# Redesigning a minibinder for a Capnocytophaga canis CobQ/CobB/MinD/ParA domain protein

The target was the CobQ/CobB/MinD/ParA nucleotide binding domain-containing protein from Capnocytophaga canis.

Target sequence: MGIFISIFTDKVGVGQSTLTLLVANNLKYKYGKKVCIVDATRDKKLYNKRKEEEKKYHGIEVLKKEPPIEIFRVEDYQEWTNFEEKQNYDFLFLDIEQSDDFQIDFLLETHHLFIISENNKKEENFDISLYSLFKNIRLSNIPLQNVMMVFNKSQFGEKKEEVSRFKDLGVDVLLPAVNNQSSYNNVSTFVKETKGSVGVLSDEIYRLLVDDEYVTLL

Starting binder: RSERRRRVARFALRMHYFMAKNRENGFSDSTIPRFMSLSEDQLDDIEKKFDSLSGDDREKYVLALLKALR

Structure prediction before any mutation:
């Protein structure tokens, strides 16, 4: 049984599916892990993008020699329950884009939840509330092992004062912040390793996933 | 039982997403434990009431419920 990971927000236009793709591929290609993505979004954006790209690149020899990350889709929670590929991967990234009754069941299956927060004071209380709710769910002995906040679209270097303030409120923050908007607009589903802030984020996520004694928080 | 914990967590998430649209919530560290202490009949009544309401009436109900569970 693999480890289930979600990089989640309930906000539109944050780039959660792109970030999921980039981090999952870094774990596959940089660390040699067996990794897949399970598209549980309503629009199946990653799955459908992969299928369209396969049509355009049919017969590309590079794809035959170096198989890309597997992208599966599930239509509902019952299909997820019956998803036998869970045993074939080290890490399964659940792409859960929107929150409704359907997607709540997927969130409750996640072992490691990374909540994307934009450093925006208008949305700050909502992000903290969402984190606190999942922290309380973890205490209720559900499969959730870890919940952390990840800053997205913040100014590079994220002011240490903002990070310290969230930590003073008891929020576990995973650094660094990622700048994933414009440079990631046209990322192919056949992407491999991505460097930069997403690369560093992938390294920190990996350390958390494989090292029970990982306690480096700012 | 594990099904009960999941039921409580699922309902807490439903309430949170509903309340988040209104920028208010009364959730605290005690919310989940308090729901776990309720009987099945109490949970049934609460969920049925929540499902039957909408808009401002549902919001008022959730706030009163969370306050009572503190």

All structures and binding outcomes here were estimated by computation, and none was measured.

## The first helix and the loop after it

In round 1, with Arg6Met and Arg23Met, predicted recognition of the target was poorer than in the starting design. Binder Arg6, on the first helix, had formed salt bridges with target Asp105 and Glu109 and a hydrogen bond with Tyr77, while Arg23, in the following loop, only grazed target Phe126. The variant had no reliable pose, so its contacts could not be read. Losing the salt bridges may have hurt, but neither swap was tested alone. The starting design remained the template, the best design so far and the basis for the next swaps.

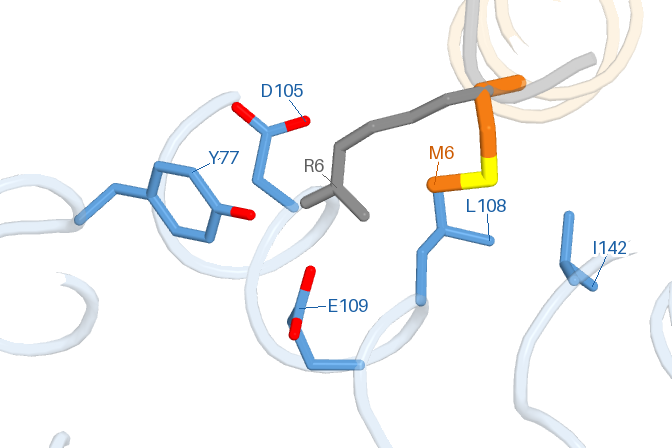
Arg6Met near target Tyr77, Asp105 and Glu109, with the old side chain in gray, the new one in orange and target residues in blue. The close-ups each come from a single predicted structure, whose polar contacts are dashed; the text counts only contacts that most of the models share.

When it came to Glu24Pro in round 2, predicted binding stayed about where it was. Neither residue kept a steady hold on the target from this loop position, and small gains and losses elsewhere apparently balanced out. The swap was set aside.

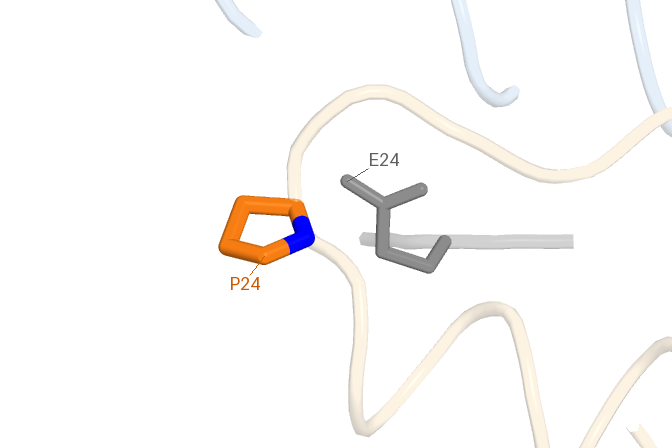
Glu24Pro, with the old binder laid onto the new pose and no target residue close enough to draw.

Round 3 swapped in His16Leu and gave a stronger predicted binder. On the first helix, His16 had lain against target Phe126, Ser129, Leu130 and Leu133 and hydrogen-bonded to Ser129. Leucine gave up that bond but kept the same neighbors, which suggested that this mostly greasy patch valued a hydrophobic partner more than the polar link. Leu16 joined the template.

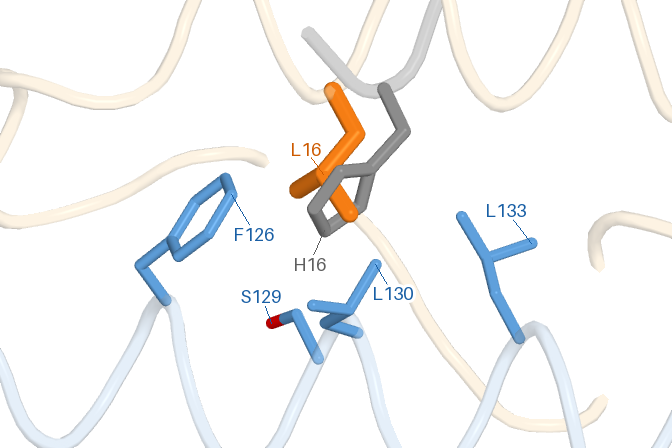
His16Leu beside target Phe126, Ser129, Leu130 and Leu133.

## The hydrophobic middle of the interface

Round 4 brought Leu13Ala, Tyr17Phe and Asp29Gly, and predicted affinity was roughly maintained. Binder Leu13 had reached target Ile104, Leu108, Leu133 and Phe134, whereas alanine reached only Ile104. One turn along the helix, Phe17 kept the tyrosine's contacts and added target Gln98 and Leu130. On the second helix, Gly29 made a backbone hydrogen bond to target Asn136. Those gains may have offset the smaller side chain at 13, but none of the swaps was kept.

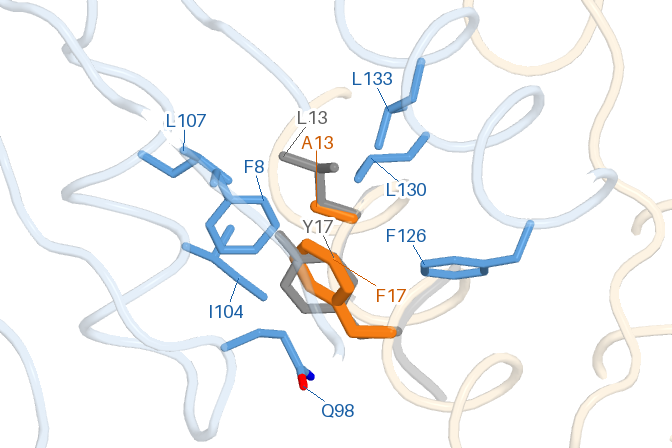
Tyr17Phe and Leu13Ala among target Phe8, Gln98, Ile104, Leu107, Leu130 and Leu133.

In round 5, combining Leu16Trp, Tyr17Phe and Glu24Pro, modelled recognition improved over the template. Trp16 still covered target Phe126, Leu130 and Leu133, reached Asp10, and restored a hydrogen bond to Ser129. Tryptophan offers both a broad nonpolar face and a hydrogen-bond donor, which plausibly suited a greasy patch with a serine at its edge. Phe17 sat against target Phe8, Gln98, Ile104 and Leu107, and Pro24 now touched Phe126 in place of the old Tyr17. The credit could not be divided, and all three swaps were carried forward.

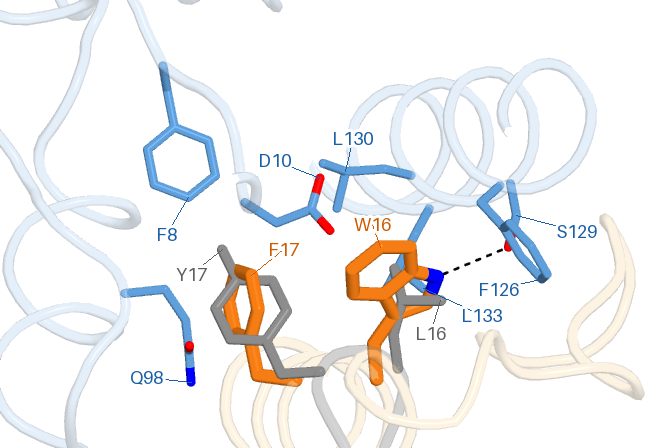
Tyr17Phe and Leu16Trp with target Phe8, Asp10, Gln98, Phe126, Ser129, Leu130 and Leu133.

## The polar flanks

As for Arg6Ile in round 6, predicted binding hardly moved. The binder lost its salt bridges to target Asp105 and Glu109, its hydrogen bonds to Tyr77 and the Asp105 backbone, and its contact with Leu108. Isoleucine leaned on target Ile142 instead. So the arginine's polar network was replaceable, perhaps because exposed salt bridges gain little once the cost of shedding water is paid. This also weakened the salt-bridge explanation for round 1. The template kept Arg6.

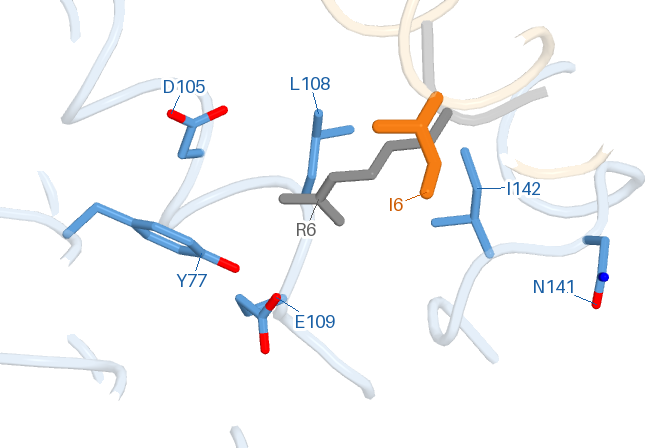
Arg6Ile near target Tyr77, Asp105, Leu108, Glu109 and Ile142.

With Ala20Lys and Asp41Glu swapped in for round 7, the binder came out stronger in the prediction. Late in the first helix, Ala20 had brushed target Asp10, and Lys20 merely brushed Phe126. Position 41, on the third helix, had no steady contact before or after. The contacts did not explain the gain, though a positive charge near the acidic Asp10 could have helped. Both swaps entered the template.

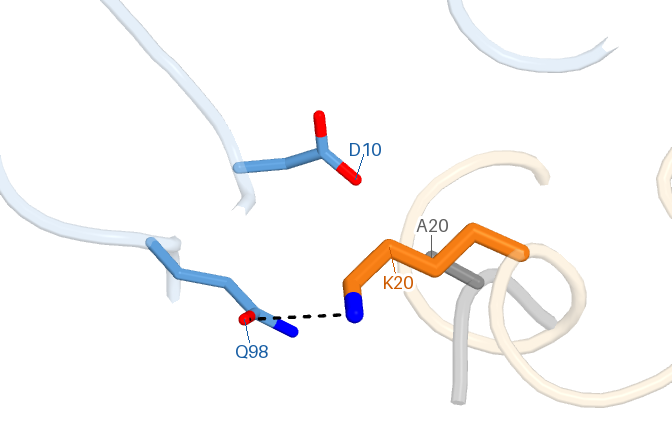
Ala20Lys near target Asp10 and Gln98.

## The first helix and position 32 of the second

Round 8 tried Ala9Phe, Arg14His and Ile32Val, and predicted affinity worsened sharply. Binder Ala9 had rested on target Ile137, while the much larger phenylalanine met Leu108, Leu133, Phe134 and Ile142. Meanwhile binder Leu13 lost target Leu108 and binder Arg6 lost Asp105, so the ring may have crowded its neighbors. His14 lacked the arginine's salt bridge to target Asp101, and Val32 lost the isoleucine's hold on target Leu133 and Asn136. Any of these could have contributed, and the template stood.

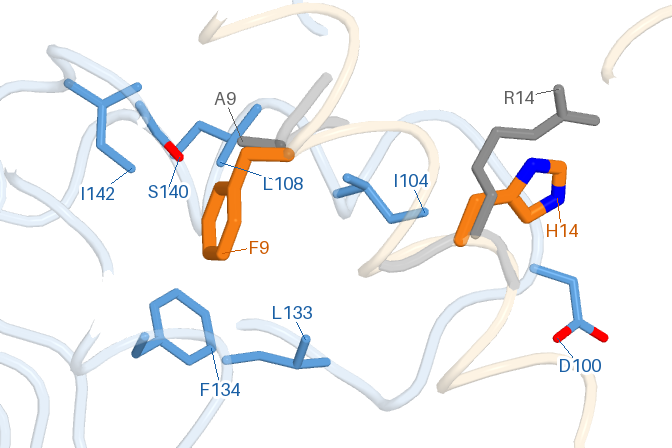
Ala9Phe and Arg14His with target Ile104, Leu108, Leu133, Phe134 and Ile142.

In the round 9 variant, carrying Arg6Met, Arg14Lys and Ile32Leu, predicted recognition was far poorer than in the template. Met6 kept the nonpolar contacts with target Leu108 and Ile142 but none of the polar ones. Lys14 preserved the salt bridge to target Asp101, and Leu32 retained target Leu133 and Asn136 while adding Ile137. Since Ile6 had been tolerated without those polar bonds, the contacts gave no clear reason for so large a drop. All three were discarded.

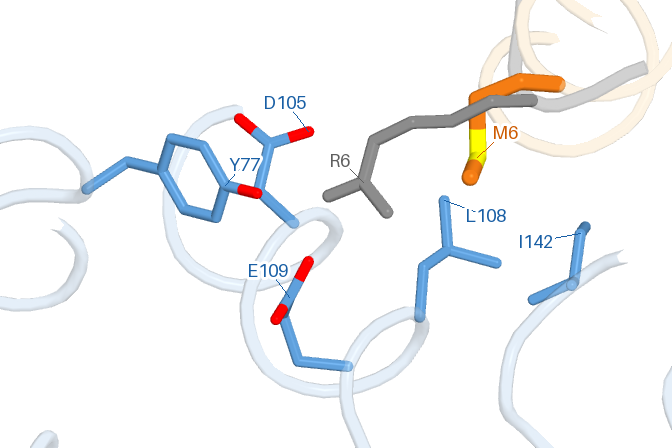
Arg6Met beside target Tyr77, Asp105, Leu108, Glu109 and Ile142.

When it came to Ile32Val alone, in round 10, computed binding got worse. Ile32 had nestled against target Leu133 and Asn136, and valine, shorter by a carbon, scarcely reached them. Binder Lys20 gained a salt bridge to target Asp10, but the lost reach apparently mattered more. This swap could therefore have accounted for part of the drop in round 8. Ile32 stayed.

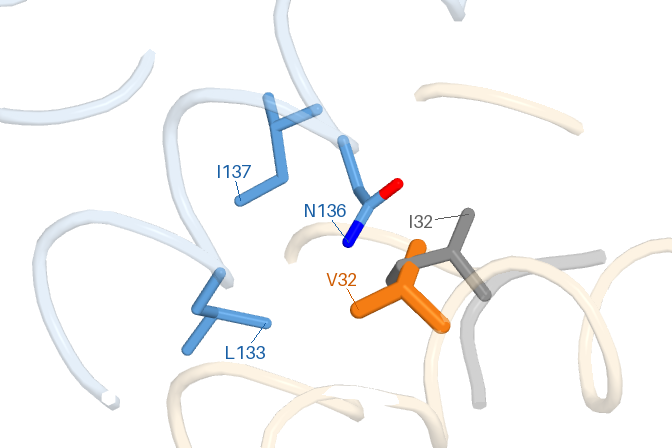
Ile32Val facing target Leu133, Asn136 and Ile137.

## Along the face of the first helix

Swapping in Ser2Ala, Arg14Lys and Trp16Leu for round 11 left a weaker predicted binder. Ala2 lost the serine's faint touch on target Asn141, and Lys14 kept the salt bridge to target Asp101 but no longer lay against Ile104. Leu16 covered the hydrophobic patch without the tryptophan's hydrogen bond to target Ser129 or its contact with Asp10. Binder Leu13 and Ile32 also both lost target Leu133. The result fitted a preference for tryptophan at 16 without isolating it, and the template was unchanged.

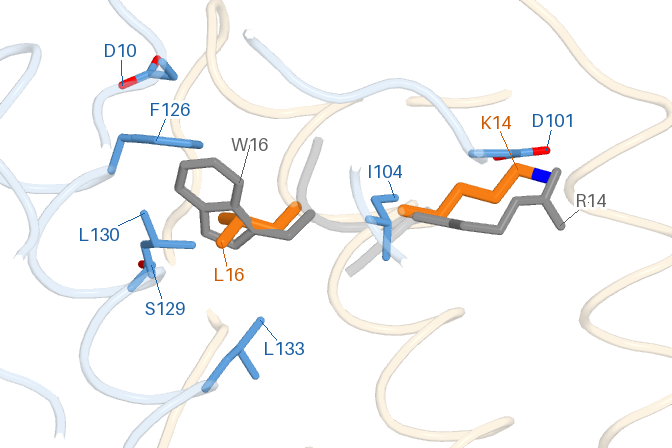
Trp16Leu and Arg14Lys with target Asp10, Asp101, Ile104, Phe126, Ser129 and Leu133.

Round 12 tested Leu13Asp, and predicted affinity fell steeply. Binder Leu13 had been surrounded by target Ile104, Leu108, Leu133, Phe134 and Ile137, and with aspartate no dependable pose emerged. Alanine had been tolerated here alongside other swaps, so the likelier problem was a charge forced into a nonpolar pocket, beyond the simple loss of bulk. Leu13 was retained.

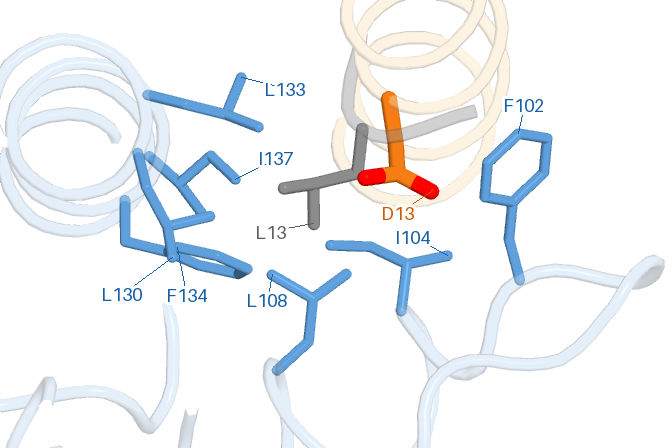
Leu13Asp among target Ile104, Leu108, Leu133, Phe134 and Ile137.

In round 13, with Arg6Phe, Ala12Trp and Ile32Asp, modelled recognition was much poorer than in the template. Phe6 held on only to target Leu108. Where Ala12 had just grazed target Leu133, Trp12 pressed against Leu133 and Asn136, the very residues that Ile32 had covered, and Asp32 made no steady contact. Given the valine result, a short, charged residue at 32 was a reasonable suspect, though the other swaps could have shared the blame. None was kept.

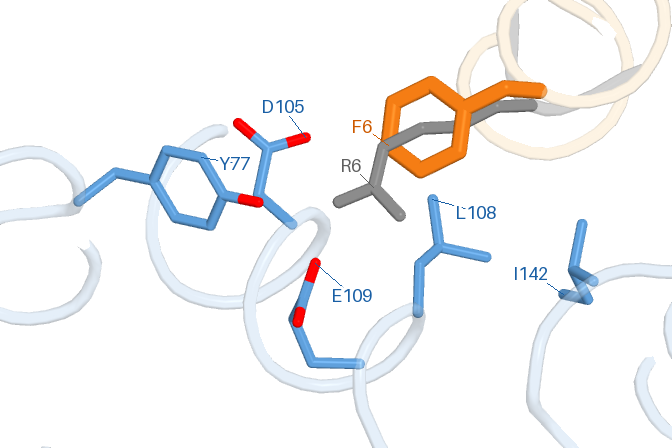
Arg6Phe near target Tyr77, Asp105, Leu108, Glu109 and Ile142.

## The rim of the interface

As for Ser2Met in round 14, predicted binding got worse. Both residues made only glancing contact with target Asn141, so the contacts did not account for the loss. Serine often stabilizes the start of a helix, which might have mattered here and for Ala2 in round 11. The template kept Ser2.

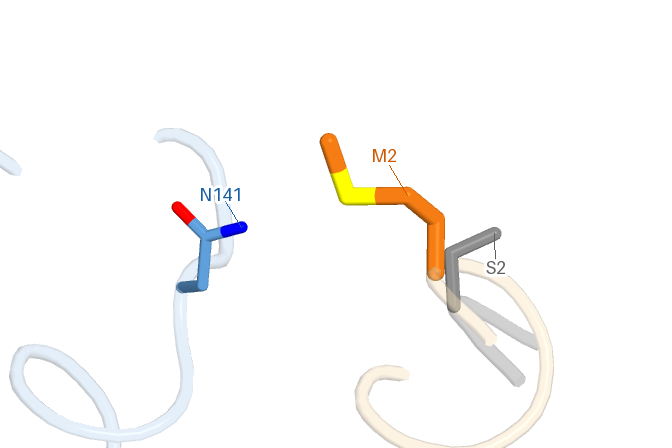
Ser2Met next to target Asn141.

Round 15 swapped in Lys20Leu and produced a far weaker predicted binder. Lys20 had only skimmed target Phe126, whereas leucine lay against target Asp10. A greasy side chain can shield a carboxylate from water without offering any compensating charge. Lysine had paired with Asp10 in some other variants, so charge seemed a plausible explanation, and Lys20 stayed.

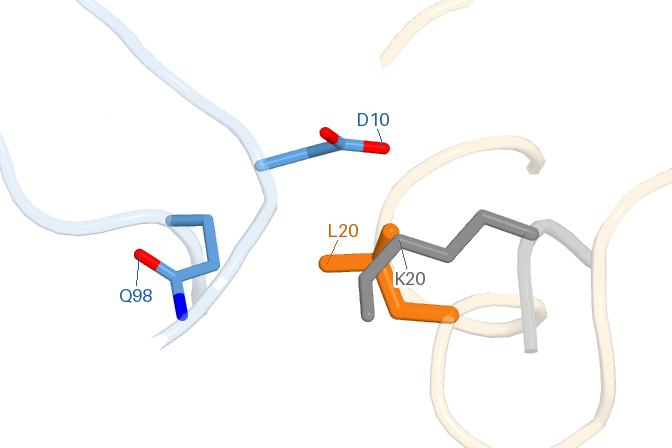
Lys20Leu near target Asp10 and Gln98.

Round 16 brought Asp29Ala, and predicted affinity improved. On the second helix, Asp29 had hardly touched target Asn136, but Ala29 settled against target Asn125 and Phe126, suggesting that the pose had shifted. Binder Trp16 gained a hydrogen bond to the target's Phe126 backbone, and binder Lys20 formed a salt bridge with target Asp10, despite coming close to the like-charged Lys11. Binder Pro24 lost target Phe126, and binder Ile32 lost Leu133. A small, uncharged residue probably let this edge fit more closely, and the swap was kept.

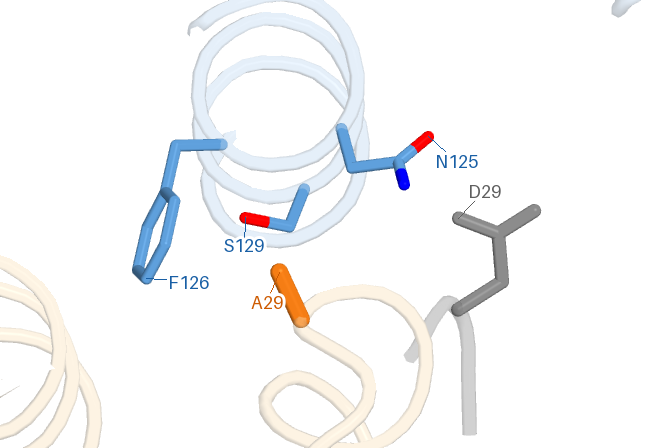
Asp29Ala near target Asn125, Phe126 and Ser129, with the old binder laid onto the new pose.

## What this target wants from a binder

The round 16 design was the best overall, with a confidently modelled interface and far better predicted binding than the start. It differed from the start by His16Trp, Tyr17Phe, Ala20Lys, Glu24Pro, Asp29Ala and Asp41Glu.

Final binder: RSERRRRVARFALRMWFFMKKNRPNGFSASTIPRFMSLSEEQLDDIEKKFDSLSGDDREKYVLALLKALR

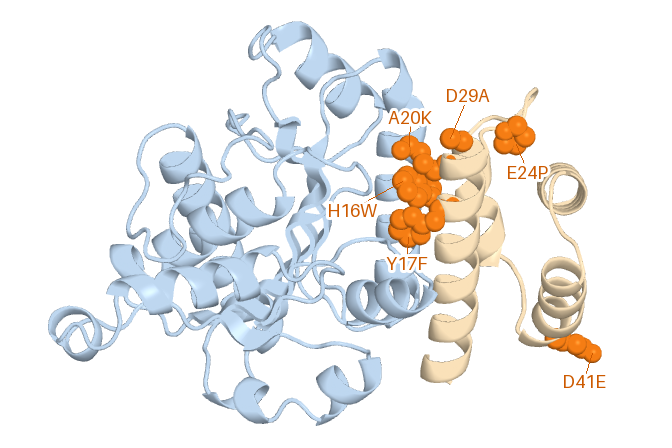
The whole final complex, with the target in pale blue, the binder in pale orange and the side chains that differ from the start as orange spheres.

The predictions favored a hydrophobic stripe along the binder's first helix. Leu13 filled the pocket lined by target Ile104, Leu108, Leu133, Phe134 and Ile137, and Phe17 lay against target Phe8 and Leu107. Position 16 did better with leucine than histidine, and the best designs had tryptophan there, covering target Phe126 and Leu130 while bonding to Ser129.

Around that stripe, they favored lysine at 20, which ended up paired with target Asp10 and Glu123, along with alanine over aspartate at 29, isoleucine over valine at 32, and serine at 2. Binder Arg6, Arg10 and Arg14 matched the target's acidic Asp101, Asp105 and Glu109, although isoleucine served about as well at 6.

The clearest things to avoid were aspartate at 13 and leucine at 20. Bulky rings at 9 or 12, methionine or phenylalanine at 6, and replacements for Arg14 also came with predicted losses, but only in combination with other swaps, so those warnings were less certain.